# Fitting a minibinder to a primase-like DNA-binding domain

The surface this binder covers has three parts: a helical face with a tyrosine and an alanine among polar side chains, an edge of strands bearing arginines and threonines, and a C-terminal tail that runs from glutamates into hydrophobic residues. It belongs to a primase-like DNA-binding domain-containing protein from Bacillota.

Target sequence: MTLPDSVKTATEAYKRDSDKIALFFEDALEESPNSEVRTSEVYARYQRWCSANGCYSENARNFKQALTAIARVERKRPRSGGGMTTMLIGYKLTEEEFLLI

The binder has 94 residues and meets the target mainly through its second and fourth helices and the acidic stretch between them.

Starting binder sequence: GKKKKKKIKKRVKKRINRNFRRAKAIIRQYRNNFIKIQRAIKARLDRLLQEINDEIDEEDDDDDDLVDDLNNMYNKHRARMKALLRRILRLILQ

Computed backbone of the complex, before any changes:
């Protein structure tokens, strides 16, 4: 028994995006129990990662939804300052290649 | 004659070696300056990202279109700065 084409297409896109986000996690994030990072910053890094890998990035809403499914995300005031925002808890972004030498 | 030519060749070889060492010192100076420049640009980019995040925090974290637009503007600028640095580095190593 097969799902309708529209439902099957949406399901396959969601799974592919989740697999991509898992790969991104392995490349760009490191478990750090006392760390937190803005999801907007994580998303900006993800967009750069997708561009570097020649693939399409989902919008911020879909990315945050997928992120919440696999990690602890909380709306709070960041310890680094600023107003209330959505934070990824227990992770830090790894050093991104920017320096050429 | 022959002894004189040997002395001339030895002096020229010494001048060539000095010229080569001076050229390497100049290249090293440009490399050291480039390291400082790329670090300064990265520090400015990190500050810009923090300022953008502060704008998002104040206005509307739930506005996906705004977050997308601001992140795209930052990412494009970051890519342009890295491309500029790469172009400069290529000229230094040329």
């Amino acid at each position: 028994m097969t799902l309708p084409d529209s439902v099957k297409t949406a399901t396959e896109a969601y799974k592919r995006d989740s697999d991509k986000i898992a790969l991104f996690f392995e490349d760009a994030l490191e478990e750090s129990p006392n760390s937190e990072v803005r999801t907007s910053e994580v998303y900006a890094r993800y967009q750069r990662w997708c561009s570097a890998n020649g693939c399409y990035s989902e919008n911020a809403r879909n990315f945050k939804q997928a992120l919440t499914a696999i990690a602890r995300v909380e709306r709070k005031r960041p310890r680094s300052g600023g107003g209330m925002t959505t934070m990824l808890i227990g992770y830090k972004l790894t050093e991104e290649e920017f320096l050429l030498i | 004659g022959k002894k004189k030519k040997k002395k001339i060749k030895k002096r020229v070889k010494k001048r060539i070696n000095r010229n080569f060492r001076r050229a390497k010192a100049i290249i090293r100076q440009y490399r050291n300056n480039f390291i400082k420049i790329q670090r300064a640009i990265k520090a400015r980019l990190d500050r810009l990202l923090q300022e953008i995040n502060d704008e998002i925090d104040e206005e509307d974290d739930d506005d996906d279109d705004l977050v997308d637009d601001l992140n795209n503007m930052y990412n494009k600028h970051r890519a342009r700065m890295k491309a500029l640095l790469r172009r400069i580095l290529r000229l230094i190593l040329q």

All structures here are predicted, and the outcomes are scored from them rather than measured. Each variant carries mutations in the binder and is compared with the template, the best design so far.

## Gln38→His + Ile41→Leu + Arg86→Ile

Binder Gln38 hydrogen-bonds to the backbone of target Leu100 and Ile101, while Ile41 and Arg86 rest on target Phe98 and Leu100, respectively. What happens when all three tail contacts are mutated?

The variant ranks worse, and its placement on the target is uncertain. Histidine may be unable to reproduce glutamine's hydrogen bonds, but the three effects cannot be separated.

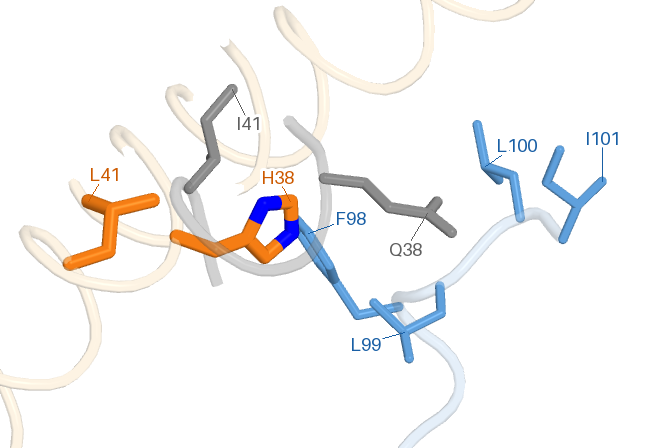
Gln38→His + Ile41→Leu, laid onto the template's pose near target Phe98 to Ile101, with old side chains gray, new ones orange and target residues blue. Each close-up shows one of several predicted models, with close polar atoms joined by dashes; the text follows the consensus of the predictions, so the two can differ.

## Arg78→Tyr + Lys82→Arg + Arg86→Ile

On the binder's fourth helix, Arg78 forms a salt bridge with target Glu96 but lies near the like charge of target Arg48. Binder Lys82 touches target Glu97 and Phe98, and binder Arg86 touches target Leu100. How does a less positive row fare?

It is predicted to weaken binding, and no reliable pose emerges. Losing the salt bridge may cost more than easing the repulsion gains, though either other mutation could be responsible.

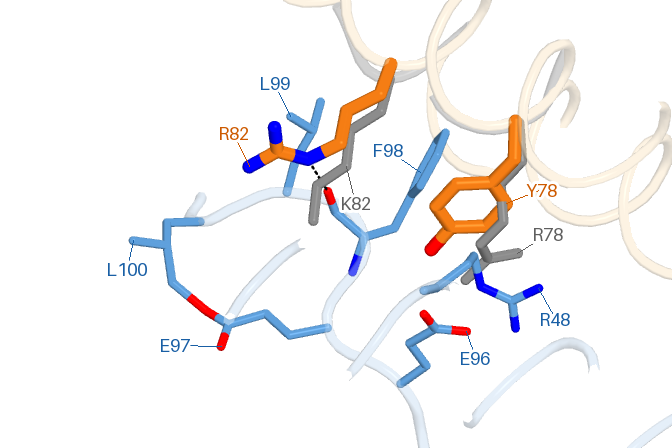
Arg78→Tyr + Lys82→Arg beside target Arg48, Glu96, Glu97 and Phe98.

## Asp62→Ile + Asp68→Ile + Arg78→Asn

Binder Asp62 grazes target Lys64, Asp68 hydrogen-bonds to target Tyr43 and the Ala60 backbone, and binder Arg78 pairs with target Glu96. What follows from removing these three charges?

The variant is inferior by the score. With no dependable pose, contacts cannot explain why, although isoleucine has no way to make aspartate's side-chain hydrogen bonds.

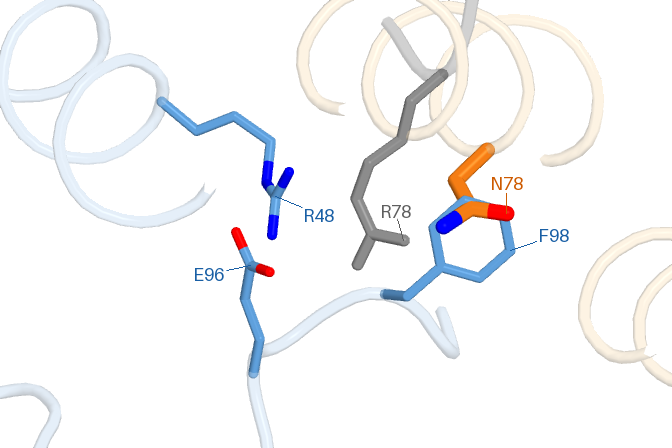
Arg78→Asn, laid onto the template's pose near target Arg48, Glu96 and Phe98.

## Asp54→Pro

Asp54, late in the binder's second helix, forms a salt bridge with target Arg38. What does proline do here?

It is predicted to impair binding, and the complex is no longer modelled with confidence. Proline has neither a negative charge nor the backbone NH that a helix uses, so both the bridge and the local shape may suffer.

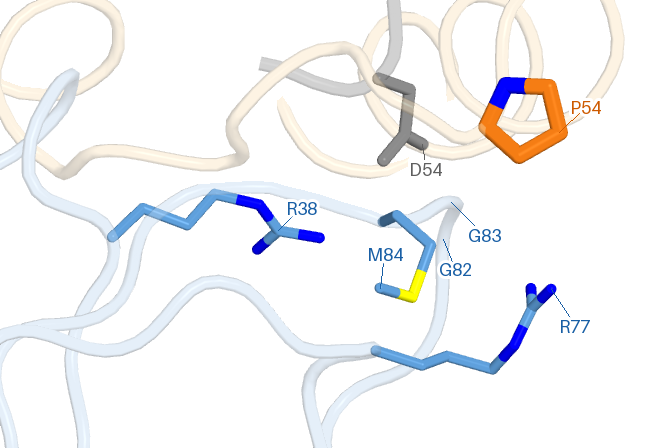
Asp54→Pro, laid onto the template's pose near target Arg38, Arg77 and Met84.

## Ile35→Val + Asp57→Thr + Arg78→His

Binder Ile35 lies against target Ile101. Asp57, in a binder loop, pairs with target Arg38 and hydrogen-bonds to target Thr85, while binder Arg78 reaches target Glu96. Can valine, threonine and histidine take over these roles?

The combination ranks worse and gives no trustworthy pose. Giving up charge pairs at both ends of the site is a plausible cause, but no single mutation can be blamed.

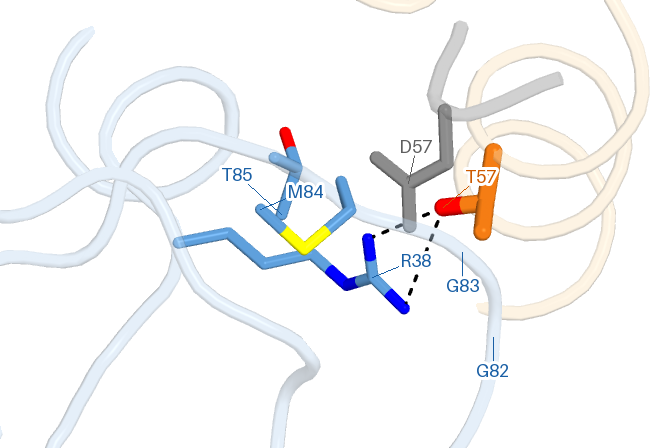
Asp57→Thr beside target Arg38, Gly83 and Thr85.

## Leu45→Gln + Val67→Ile + Asp68→Phe

Binder Leu45 sits against target Phe98, Val67 against target Ala60, and Asp68 bonds to target Tyr43. Suppose the first turns polar and the other two become larger and more hydrophobic. Which way does the balance tip?

The set is predicted to be damaging. Its pose is too uncertain to interpret, although glutamine would be expected to suit a phenyl ring less well than leucine does.

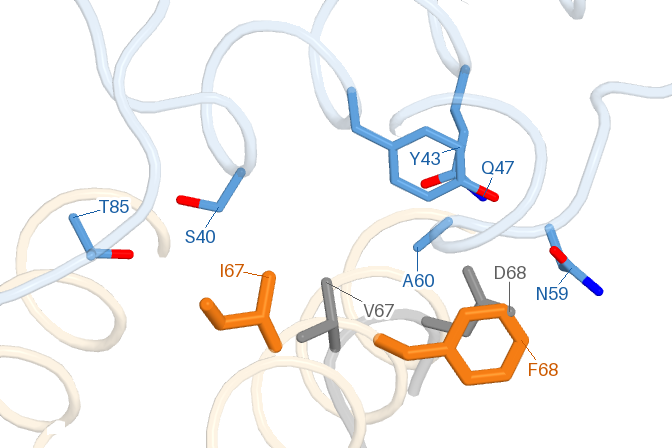
Val67→Ile + Asp68→Phe beside target Ser40, Tyr43, Asn59 and Ala60.

## Asp64→Gly

Asp64, early in the binder's fourth helix, touches target Ala60 and Arg61 and hydrogen-bonds to the latter's backbone. How much does its side chain matter?

Removing it is predicted to be tolerated: the variant ranks about the same, and the starting design remains the template. Glycine only brushes those residues, which suggests that the old contacts contribute little or are offset elsewhere.

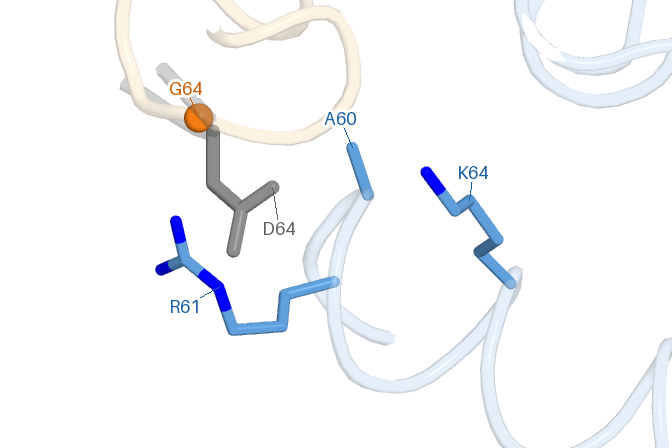
Asp64→Gly beside target Ala60, Arg61 and Lys64.

## Asn71→Val

Asn71, on the binder's fourth helix, rests on target Ala44. What if a nonpolar side chain of similar size replaces the amide?

The variant ranks far better and becomes the template. Val71 nestles against target Tyr43 as well as Ala44, and binder Asn53 gains a hydrogen bond to target Glu41. Valine probably covers this nonpolar patch without the cost of stripping water from an amide.

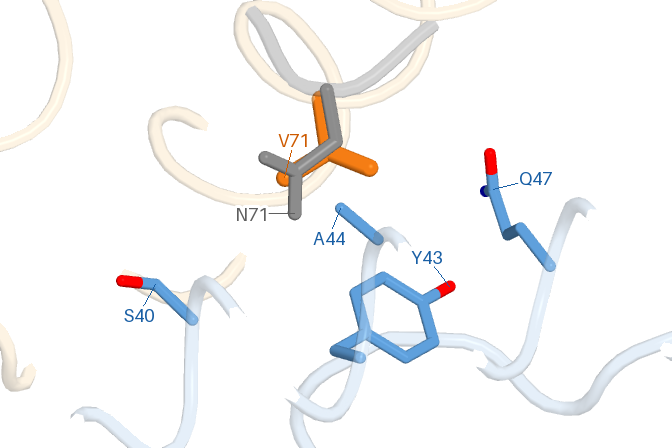
Asn71→Val beside target Ser40, Tyr43, Ala44 and Gln47.

## Leu89→Ala

Near the end of the same helix, binder Leu89 leans on target Leu100 and Ile101. Is a methyl group enough here?

Alanine is predicted to weaken binding. It keeps no lasting contact with the target, and binder Gln38 loses its hydrogen bond to the backbone of target Ile101. Leucine's reach seems to help hold the tip of the tail.

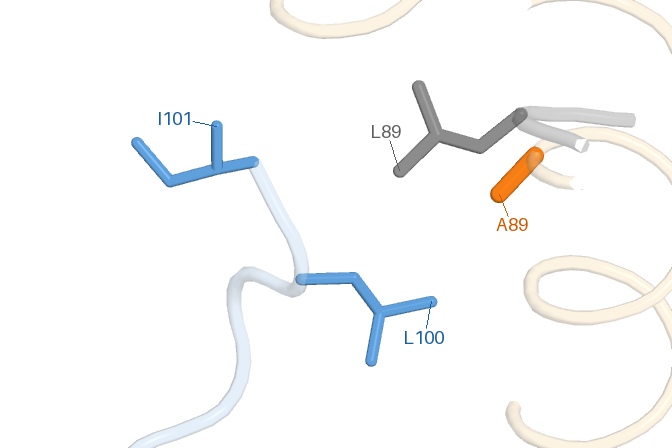
Leu89→Ala beside target Leu100 and Ile101.

## Asp68→Phe

In the template, binder Asp68 touches target Asn59 and hydrogen-bonds to target Tyr43 and the Ala60 backbone. How does phenylalanine fare as the only mutation?

It is predicted to improve binding and joins Val71 in the template. The ring lies against target Tyr43 and Asn59, probably extending the nonpolar contact beside Val71 enough to outweigh the lost hydrogen bonds. The earlier variant with Phe68 had two other mutations and lacked Val71, and either difference could explain its poorer rank.

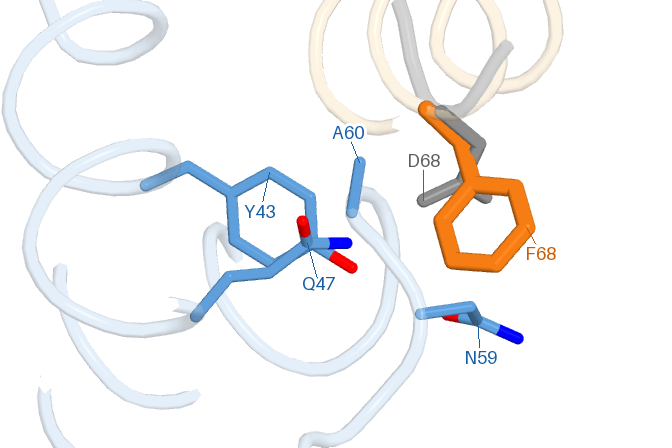
Asp68→Phe beside target Tyr43, Gln47, Asn59 and Ala60.

## Asp61→Glu

Asp61, in the binder's short third helix, forms a salt bridge with target Arg75. What comes of keeping the charge and adding one methylene?

The variant is far inferior by the score. Glu61 keeps the bridge and even hydrogen-bonds to target Thr85 and Thr86, so its own contacts do not explain the drop. The longer side chain may shift the binder, since binder Asn53 loses its bond to target Glu41 and binder Asp64 its bridge to target Lys64.

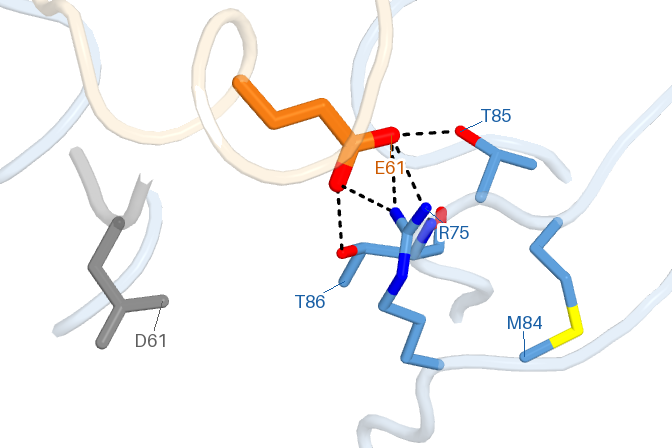
Asp61→Glu, with the old binder laid onto the new pose, near target Arg75, Thr85 and Thr86.

## Asn53→Leu

Asn53, on the binder's second helix, touches target Arg38 and hydrogen-bonds to target Ser40 and Glu41. What happens when this asparagine turns hydrophobic?

The variant ranks far worse. Leu53 touches all three residues and bonds to target Arg38 through its backbone, but the side-chain hydrogen bonds disappear, as does some distant packing on target Leu99 and Ile101. In this template, the exchange may unsettle the wider fit.

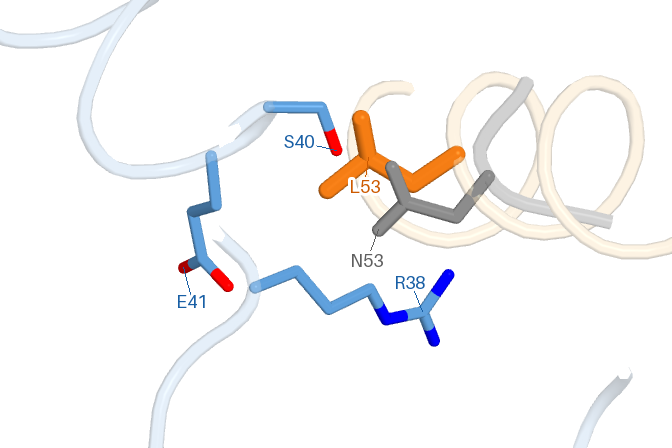
Asn53→Leu beside target Arg38, Ser40 and Glu41.

## Asn53→Leu + Asn72→Thr + Leu91→Arg

Take binder Asn53 again, bonded to target Ser40 and Glu41, and add two positions on the fourth helix: Asn72, which skims target Gln47, and Leu91, which has no stable target contact. How do the three mutations behave together?

They are predicted to strengthen binding, and all three enter the template. Leu53 makes the same contacts as it does alone, Thr72 hydrogen-bonds to target Gln47, and Arg91 finds no steady partner. The added pair reverses the outcome, so the loss of asparagine's hydrogen bonds is not decisive in every context. Thr72 offers the more visible explanation, but its effect cannot be separated from that of Arg91.

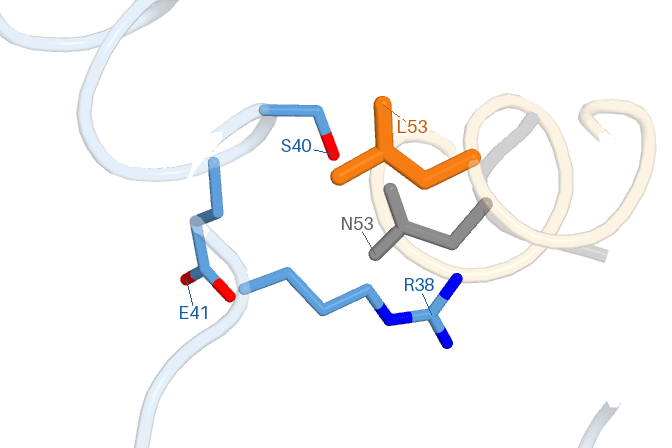
Asn53→Leu in the triple variant, beside target Arg38, Ser40 and Glu41.

## Asn75→Phe

One turn beyond Val71, binder Asn75 hydrogen-bonds to target Gln47, Arg48 and the Ala44 backbone. Does an aromatic ring suit this spot?

It is predicted to impair binding severely. Phe75 lies against target Arg48 and Ser51 but makes none of those bonds. The small amide probably satisfies a cluster of polar groups that a ring can only cover.

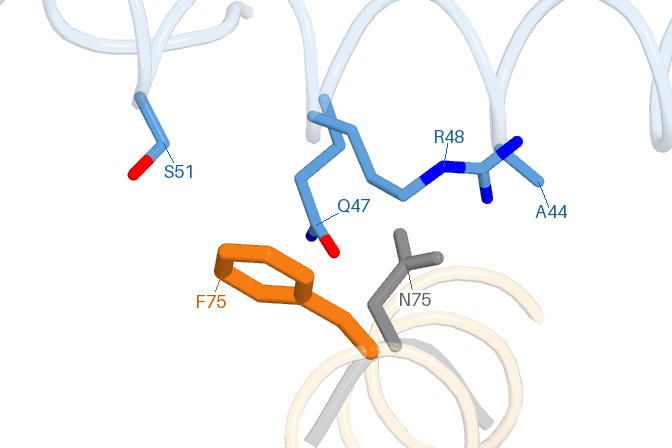
Asn75→Phe beside target Ala44, Gln47, Arg48 and Ser51.

## Leu49→Ala

Leu49, on the binder's second helix, touches target Glu41. What does trimming this leucine do?

The variant ranks about the same, and the template keeps Leu49. Alanine has no steady target contact, while binder Ile56 meets target Ser40 and binder Asp57 pairs with target Arg38. These gains may offset the losses, or leucine against a charged side chain may simply be worth little.

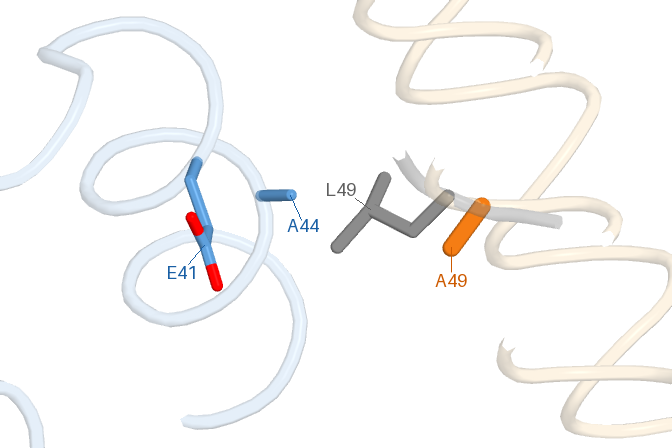
Leu49→Ala beside target Glu41 and Ala44.

## Arg21→Ala + Val67→Ile + Arg78→Phe

Arg21, on the binder's first helix, has no steady target contact, and Val67 touches target Ala60. Binder Arg78 lies against target Arg48 and Phe98 while pairing with target Glu96. What if all three become more hydrophobic?

The variant ranks far worse. Ala21 stays out of contact, Ile67 additionally reaches target Ser40, and Phe78 keeps the packing but loses the salt bridge. Binder Phe34 and Gln38 also lose contacts with the tail. The bridge may help position that tail, though Arg78 is never mutated alone.

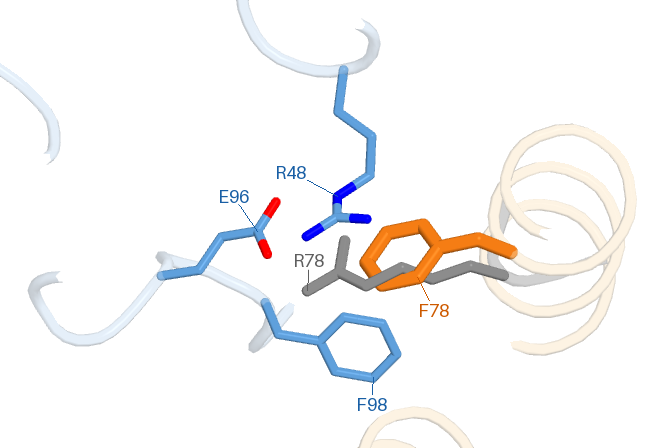
Arg78→Phe beside target Arg48, Glu96 and Phe98.

## Asn53→Leu + Asp68→Phe + Asn71→Val + Asn72→Thr + Leu91→Arg

The best design carries these five mutations. It ranks far better than the start, and its interface is predicted with confidence.

Final binder sequence: GKKKKKKIKKRVKKRINRNFRRAKAIIRQYRNNFIKIQRAIKARLDRLLQEILDEIDEEDDDDDDLVFDLVTMYNKHRARMKALLRRILRRILQ

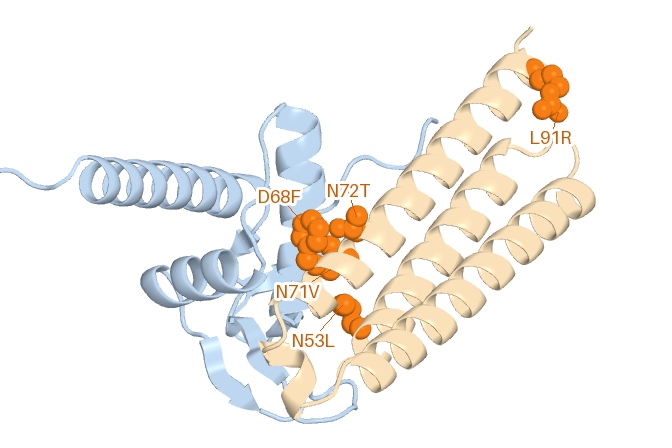
The whole final complex, with the target pale blue, the binder pale orange and the side chains that differ from the start as orange spheres.

What, then, does this target want from a binder? On its helical face, the predictions favor nonpolar cover for target Tyr43 and Ala44, supplied by a compact valine at binder position 71 and an aromatic ring at 68. Beside that patch, they favor small hydrogen-bonding side chains: binder Asn75 for target Gln47 and Arg48, and possibly binder Thr72.

At the target's tail, they favor a large hydrophobic side chain at binder position 89. Binder Phe34, Ile35, Leu45 and Leu85 add packing there, while Gln38 and Lys82 bond to the tail's backbone and Arg78 pairs with target Glu96, though none of these is tested alone. Facing target Arg38, Lys64 and Arg75, the best design keeps binder Asp54, Asp61 and Asp62, with the shorter acid preferred at 61.

Binder positions 49 and 64 appear forgiving of smaller residues. The predictions argue against proline at 54, glutamate at 61, phenylalanine at 75 and alanine at 89, and they accept leucine at 53 only in the company of Thr72 and Arg91.